The target is a STAS domain-containing protein from Streptomyces.

Target sequence: MTLQLPDGFRLKTVPTEAGDLCVRVIGDLDWDTADELTKVARGHLESGTPSRALRLDFTDLATCDSTGLAALLMIHRCAVATGRRLYLDHMPDRLVRLLELTGTLAHLTGAEEGAGRGTEER

Starting minibinder sequence: SNFSESDKKNVLEIIRELLKLYIYVKELIEENPESLKEILELIYDDAKNYAAKNKHIFSPEDRDEIKKEIKEAMGEDKAKEFAEILDSQ

Structure prediction before any mutation:
């Protein structure tokens, strides 16, 4: 129901050739919009059709506050609970800094659990 | 139109995630610079504003539970302010 959302906020969903779902987040991710992203993402993750991953594309993200961060944490928890990977693509520098300052970047990206025990070996 | 039961669960879960984030950042402050104190106030302000916008969704039982959780996470002064928001019309 788009009448509930601020003008300029949009979620564009595109299935990928690999069976992943890509959700492009456009506009501000904040207290007005966080619930809608959570609802869309959880709906896809909890559906009966297995997909390989959920990708959130932040190319057109304008801002993200703590409410937006809380939504990302909930979506990640849902992805883990349903056996799916969550990818955070094209994060703008401000989002990366928020995740680093709050200590949530590695948790949300899963890089340390899956790849990374990974010290830089170079 | 009215909110579904799924929408009510999502709003409560978002507030609980903000509380968990607040607790986590608070634990980091004991070891970390003043910038983390600014993050705490940001998290609190966002939780307060989100609750104010969505207070009509909360049942009396949800309000009581959230007030208790906020008191435990954020202390009595912030819990009192937050409770006034939830109990106001």
């Amino acid at each position: 129901m788009t009448l509930q959302l601020p003008d300029g906020f949009r979620l564009k969903t595109v299935p990928t050739e690999a069976g992943d779902l890509c959700v492009r987040v456009i506009g501000d991710l904040d207290w007005d919009t966080a619930d809608e992203l959570t609802k869309v993402a959880r709906g896809h993750l909890e559906s009966g059709t297995p997909s390989r991953a959920l990708r959130l594309d932040f190319t057109d993200l304008a801002t993200c506050d703590s409410t937006g961060l809380a939504a990302l944490l909930m979506i990640h928890r849902c992805a883990v609970a349903t056996g799916r990977r969550l990818y955070l693509d094209h994060m703008p520098d401000r989002l990366v800094r928020l995740l680093e300052l709050t200590g949530t970047l590695a948790h949300l990206t899963g890089a340390e659990e899956g790849a990374g025990r990974g010290t830089e070996e170079r | 139109s009215n909110f579904s039961e799924s929408d009510k669960k999502n709003v409560l879960e978002i507030i609980r995630e903000l509380l968990k984030l607040y607790i986590y950042v608070k634990e980091l402050i004991e070891e970390n610079p003043e910038s983390l104190k600014e993050i705490l106030e940001l998290i609190y302000d966002d939780a307060k504003n989100y609750a104010a916008k969505n207070k009509h969704i909360f049942s009396p039982e949800d309000r009581d539970e959230i007030k208790k959780e906020i008191k435990e996470a954020m202390g009595e002064d912030k819990a009192k302010e937050f409770a006034e928001i939830l109990d106001s019309q």

All structures and binding changes described here are computational predictions, not experimental observations.

## Trial 1

The binder receives Y24->W/D46->N, in helix 1 and helix 2, respectively. The starting design, which serves as the parent, has no reliable placement on the target, so neither position has assignable contacts. The variant scores below it and also lacks a defined placement, leaving the result unexplained.

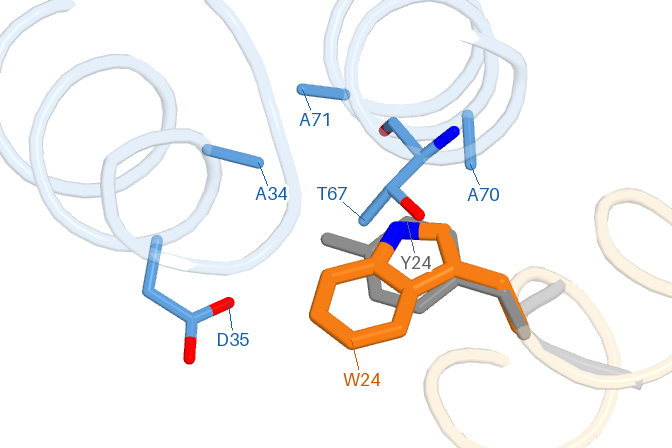
Y24->W (old side chain gray, new orange) is shown with target A34, D35, T67 and A70 (blue), the old binder laid onto the new pose. Throughout, dashed lines are the polar contacts of just the one model drawn; the description keeps to bonds found in a majority of the models.

## Trial 2

I43->L/K53->Q alters two helix 2 residues with no established target partners. The calculation disfavors the pair. The binding mode remains uncertain, and no contacts account for the decline.

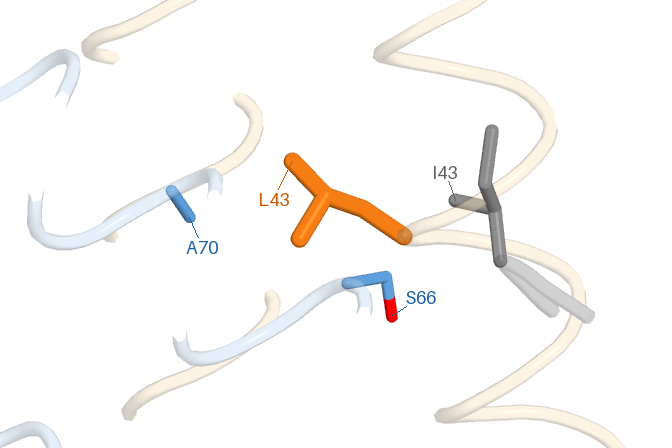
I43->L is shown with target S66 and A70.

## Trial 3

K20->Y/L28->R changes two helix 1 residues, again without known contacts. This variant scores above the starting design and becomes the parent. It adopts a defined pose in which R28 hydrogen-bonds to the backbone of target L101 and T102, while Y20 has no consistent partner. Arginine suits the exposed carbonyls at the end of a target helix and may anchor the binder there, although neither replacement is tested alone.

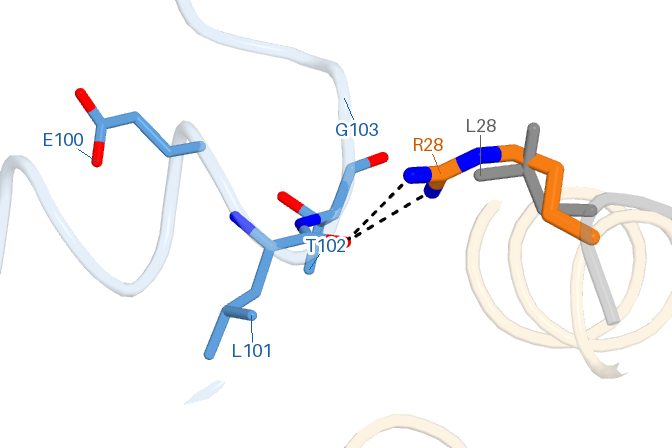
L28->R is shown with target E100, L101, T102 and G103.

## Trial 4

The replacements are E17->F/D46->E. In helix 1, E17 lies against target A70 and forms a salt bridge with R77. In helix 2, D46 hydrogen-bonds to the side chain and backbone of target S66, next to the like-charged D65. The variant scores far below the parent and loses its defined pose. Phenylalanine cannot form the salt bridge, and the longer glutamate may misalign the bonds to S66.

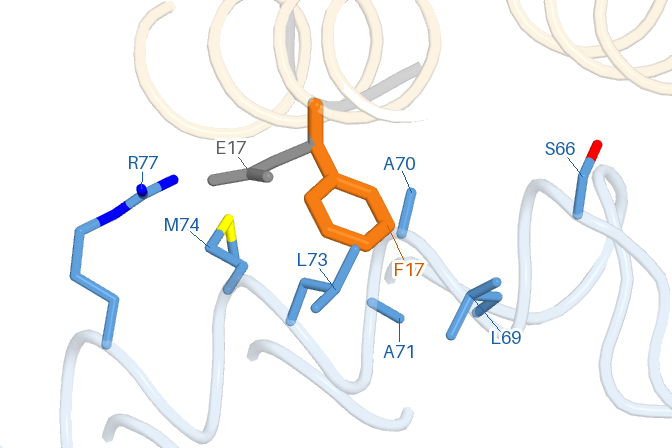
E17->F is shown with target A70, L73, M74 and R77, the variant laid onto the earlier design's pose.

## Trial 5

L21->N/L36->F replaces a helix 1 leucine resting on target L69 and T102 and a helix 2 leucine grazing target L101. The calculation strongly disfavors this combination, and no reliable complex emerges. A polar amide probably suits the hydrophobic surface at L69 poorly, though the bulkier F36 could also interfere.

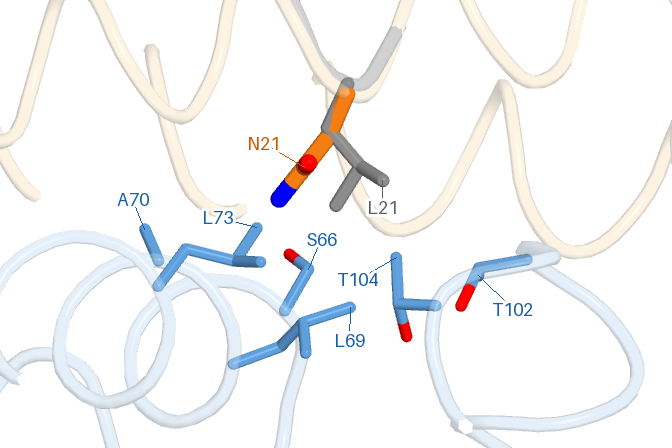
L21->N is shown with target L69, L73 and T102.

## Trial 6

N10->K/L21->V lies in helix 1, where N10 hydrogen-bonds to target T38 and L21 contacts target L69 and T102. The result scores far below the parent, with its placement unresolved. Valine is hydrophobic but may be too short for this site, and lysine may be repelled by nearby target K39 and R42.

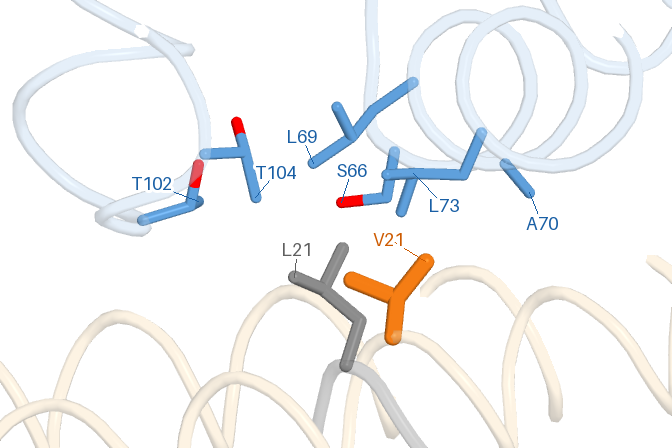
L21->V is shown with target L69, L73 and T102.

## Trial 7

N49->I/Y50->Q changes neighboring helix 2 residues that both lie against target W31, with Y50 also reaching target T67. The pair is heavily disfavored by the calculation, and the pose dissolves. Loss of the aromatic ring beside W31 is a plausible cause, but cannot be separated from the change at 49.

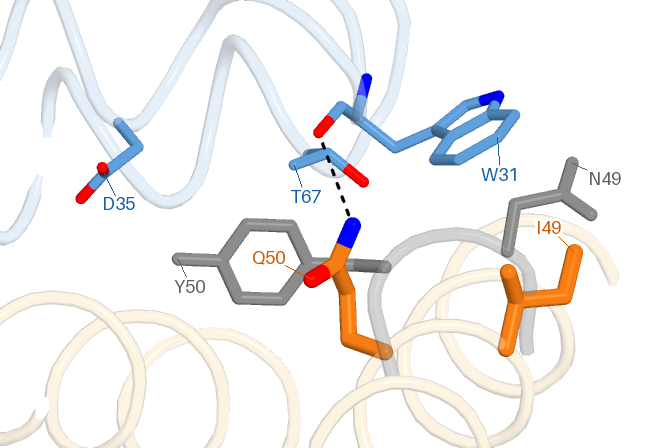
N49->I and Y50->Q are shown with target W31, D35 and T67.

## Trial 8

In N10->F/K53->Q, the helix 1 asparagine is the partner of target T38. The helix 2 lysine lies along target W31 and engages D32 through a salt bridge and a backbone hydrogen bond. The variant scores below the parent and has no dependable pose. Both replacements plausibly cost polar interactions, since phenylalanine lacks the amide and glutamine lacks the charge.

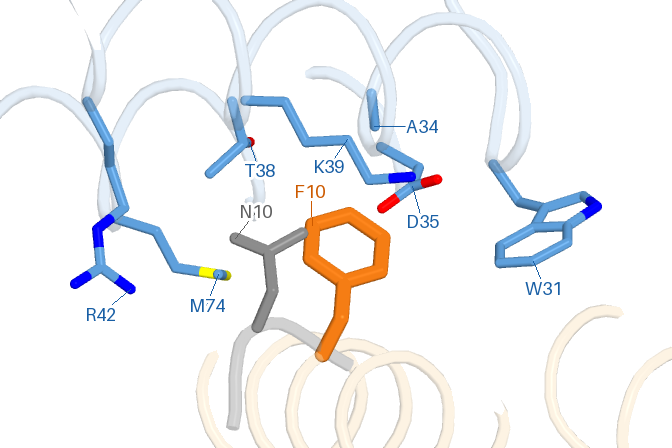
N10->F is shown with target D35, T38, K39 and R42.

## Trial 9

The replacements are L18->I/Y24->L/N54->T. In helix 1, L18 contacts target S66 and A70, and Y24 covers target T102 and G103. In helix 2, N54 brushes target D35. The calculation favors this variant, which becomes the parent. I18 now meets target T67, L24 lightly touches T102 and T104, and T54 has no persistent partner. Binder I14 also loses contact with target M74. These contacts do not explain the gain.

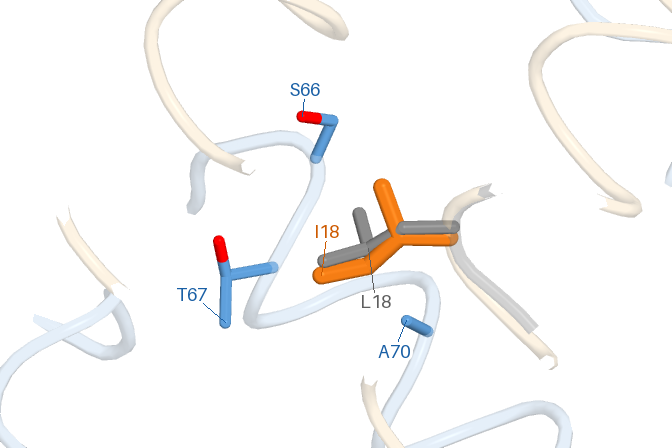
L18->I is shown with target S66, T67 and A70.

## Trial 10

N49->Y/K53->E changes two helix 2 residues flanking target W31, of which K53 also bonds to target D32. The variant scores below the parent. Y49 makes no lasting contact, and E53 stays against W31 but loses its bonds to D32. Binder I14 also leaves target D35, and binder R28 loses its bond to target T102. Placing a negative charge beside D32 is a likely contributor.

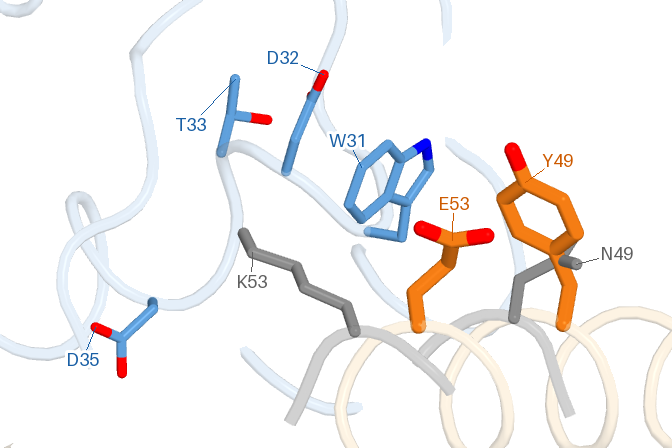
N49->Y and K53->E are shown with target W31, D32 and D35.

## Trial 11

E13->D/D46->T alters two acidic residues. E13, in helix 1, pairs with target R42 and touches M74, while D46, in helix 2, hydrogen-bonds to target S66. The calculation strongly disfavors the variant and cannot place it reliably. Threonine may fail to reproduce the aspartate's bonding geometry, and the shorter D13 may not reach its partners.

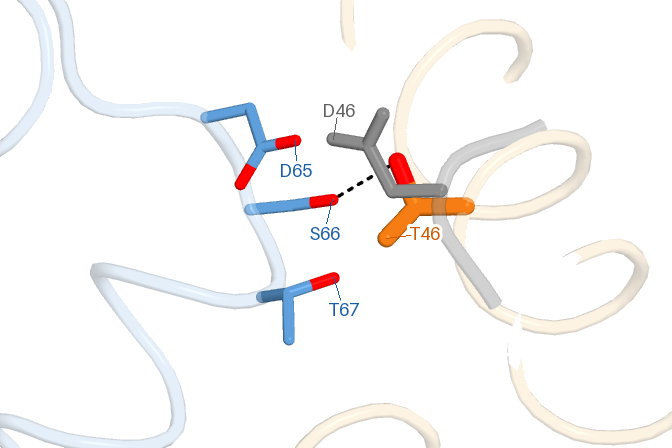
D46->T is shown with target D65, S66 and T67.

## Trial 12

This trial combines N10->Y/Y20->D/Y50->W. In helix 1, N10 bonds to target T38 and touches M74, whereas Y20 has no regular partner. Y50, in helix 2, rests on target W31 and T67. The variant scores far below the parent, without a settled binding mode. Larger rings at 10 or 50 may crowd the interface, but the individual effects are unresolved.

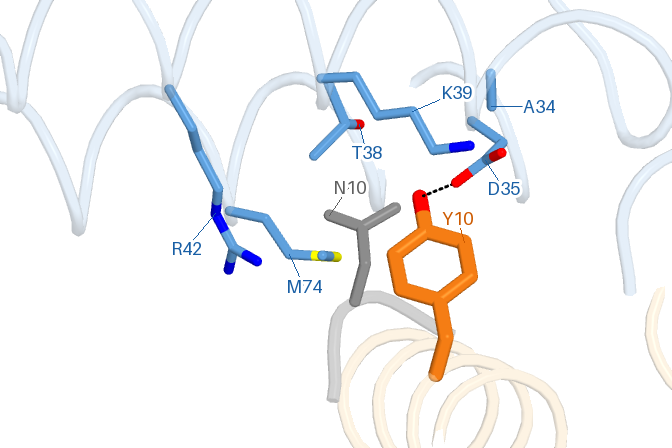
N10->Y is shown with target T38, R42 and M74.

## Trial 13

E13->G/I18->K/Y50->H replaces the helix 1 partner of target R42 and M74, the helix 1 contact with target T67, and the helix 2 ring against target W31 and T67. The set is strongly disfavored by the calculation, and the defined pose is lost. Glycine may weaken the helix, lysine may bury a charge, and histidine offers less packing surface.

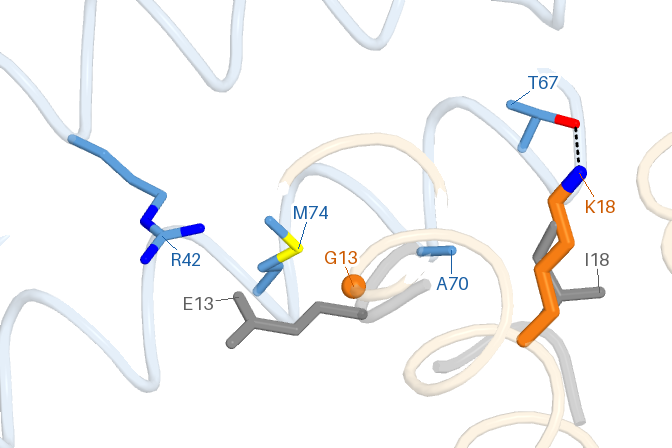
E13->G and I18->K are shown with target R42, T67, A70 and M74.

## Trial 14

The replacements are E13->Q/I39->Y. E13, in helix 1, forms a salt bridge with target R42 and touches M74, and I39, in helix 2, contacts target L101. The variant scores far above the parent and succeeds it.

Q13 keeps the M74 contact without the salt bridge, and Y39 lies against target L98 and T102. Binder N10 gains a hydrogen bond to target R42, and binder L21 reaches target L73. Binder R28 trades its backbone bond to target T102 for one to E100, while binder I18 leaves target T67. The tyrosine probably fills the largely hydrophobic patch better, although Q13 may contribute by freeing R42 for N10.

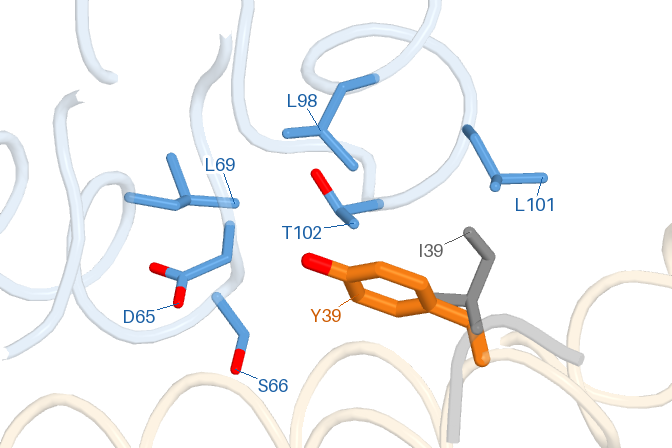
I39->Y is shown with target S66, L69, L98, L101 and T102.

## Trial 15

Y20->V/L24->Y changes two peripheral helix 1 residues: Y20 skims target L73 and R77, and L24 skims target T102 and T104. The calculation strongly disfavors the pair. V20 retains only a light touch on R77, while Y24 contacts target G103 and T104 and hydrogen-bonds to the G103 backbone. Binder R28 shifts its bond from target E100 to T102 but loses its packing there, and binder N10 leaves target M74. The ring at 24 may displace R28, or the ring at 20 may matter more than its sparse contacts suggest.

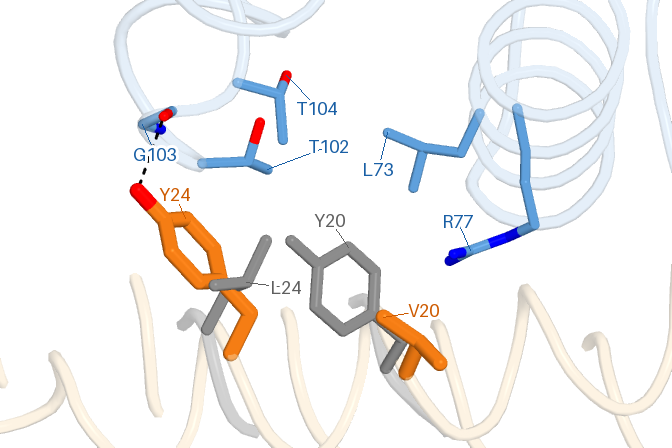
Y20->V and L24->Y are shown with target L73, R77, T102, G103 and T104.

## Trial 16

N49->K/A51->V alters helix 2 positions that have no stable target contact in this parent. The variant scores above the parent and is carried forward. K49 lies against target W31, while V51 remains out of contact. Binder R28 switches its backbone bond from target E100 to T102, and binder N10 and L21 lose contact with target M74 and T102, respectively. Lysine's long aliphatic chain may suit the indole of W31, though an effect of V51 within the binder is also possible.

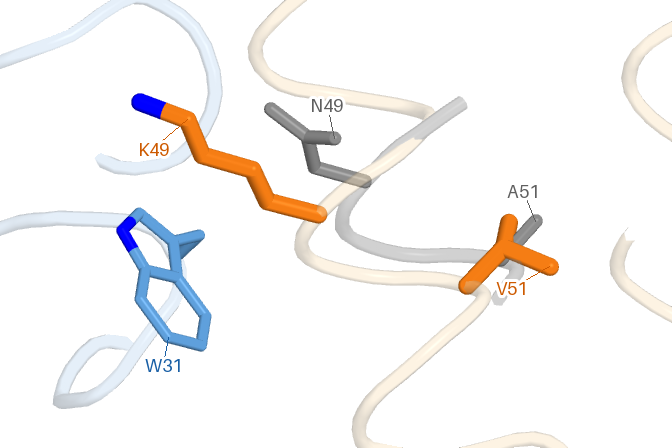
N49->K and A51->V are shown with target W31.

## Trial 17

The replacements are Q13->E/E17->D/S35->V. In helix 1, Q13 touches target M74, and E17 spans target A70, L73 and M74 while pairing with R77. In helix 2, S35 grazes target L101. This combination is disfavored by the calculation.

E13 forms salt bridges with target R42 and R77, V35 rests on L101, and D17 keeps its bridge to R77 but loses L73. Binder L21 regains target T102, binder R28 moves its bond from target T102 to E100, and binder Y39 leaves target S66. The added salt bridges apparently do not offset the altered packing.

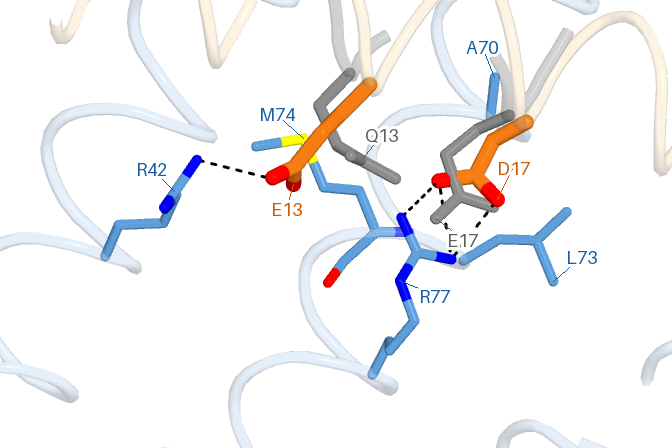
Q13->E and E17->D are shown with target R42, L73, M74 and R77.

## Trial 18

K8->R/E17->N/S35->V changes a helix 1 lysine with no regular target contact, the glutamate engaging target A70, L73, M74 and R77, and the helix 2 serine beside target L101. The variant scores far below the parent.

R8 has no steady partner, and V35 again contacts L101. N17 loses L73 and replaces the salt bridge to R77 with a hydrogen bond. Binder I18 and L21 gain contacts with target T67 and T102, but binder R28 loses its bond to T102 and binder Y39 leaves target S66. Together with trial 17, this suggests that both length and charge matter at 17, although V35 is present in both variants.

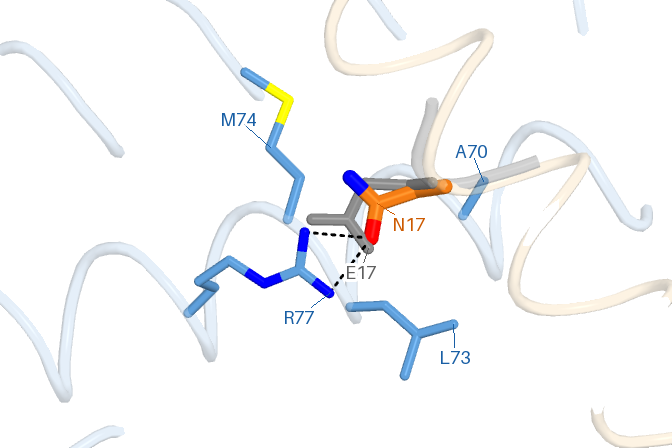
E17->N is shown with target A70, L73, M74 and R77.

## Final design

The best design is that of trial 16, which carries E13->Q/L18->I/K20->Y/Y24->L/L28->R/I39->Y/N49->K/A51->V/N54->T. It scores far above the starting design and has a well-defined predicted interface.

Final sequence: SNFSESDKKNVLQIIREILYLYILVKERIEENPESLKEYLELIYDDAKKYVAKTKHIFSPEDRDEIKKEIKEAMGEDKAKEFAEILDSQ

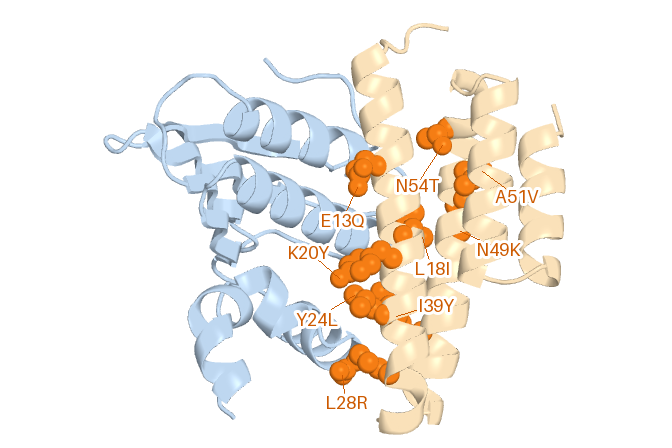
The whole final complex is shown, target pale blue and binder pale orange, with side chains that differ from the start as orange spheres.

Because replacements were made in combination, the preferences at individual positions are inferences. On binder helix 1, the predictions favor a small amide at 10 for target T38 and R42, glutamine at 13 against target M74, and a full-length glutamate at 17 reaching target L73 and R77. Hydrophobic I14, I18, L21 and V25 cover the target surface from A34 and T38 across A70 and L69 to T102. Arginine at 28 bonds to the backbone of target L101 and T102.

On helix 2, the predictions favor leucine at 36 against target L101, tyrosine at 39 against target L98 and T102, and aspartate at 46 for target S66, despite the adjacent D65. Binder K49, Y50 and K53 surround target W31, with Y50 bonding to target D35 and K53 to target D32.

The calculation disfavors variants with long or aromatic residues at 10, shorter or uncharged residues at 17, smaller or polar residues at 21, a neutral or acidic residue at 53, and any tested departure from D46 or Y50. Extra salt bridges or hydrogen bonds do not reliably improve predicted binding when the surrounding packing is disturbed.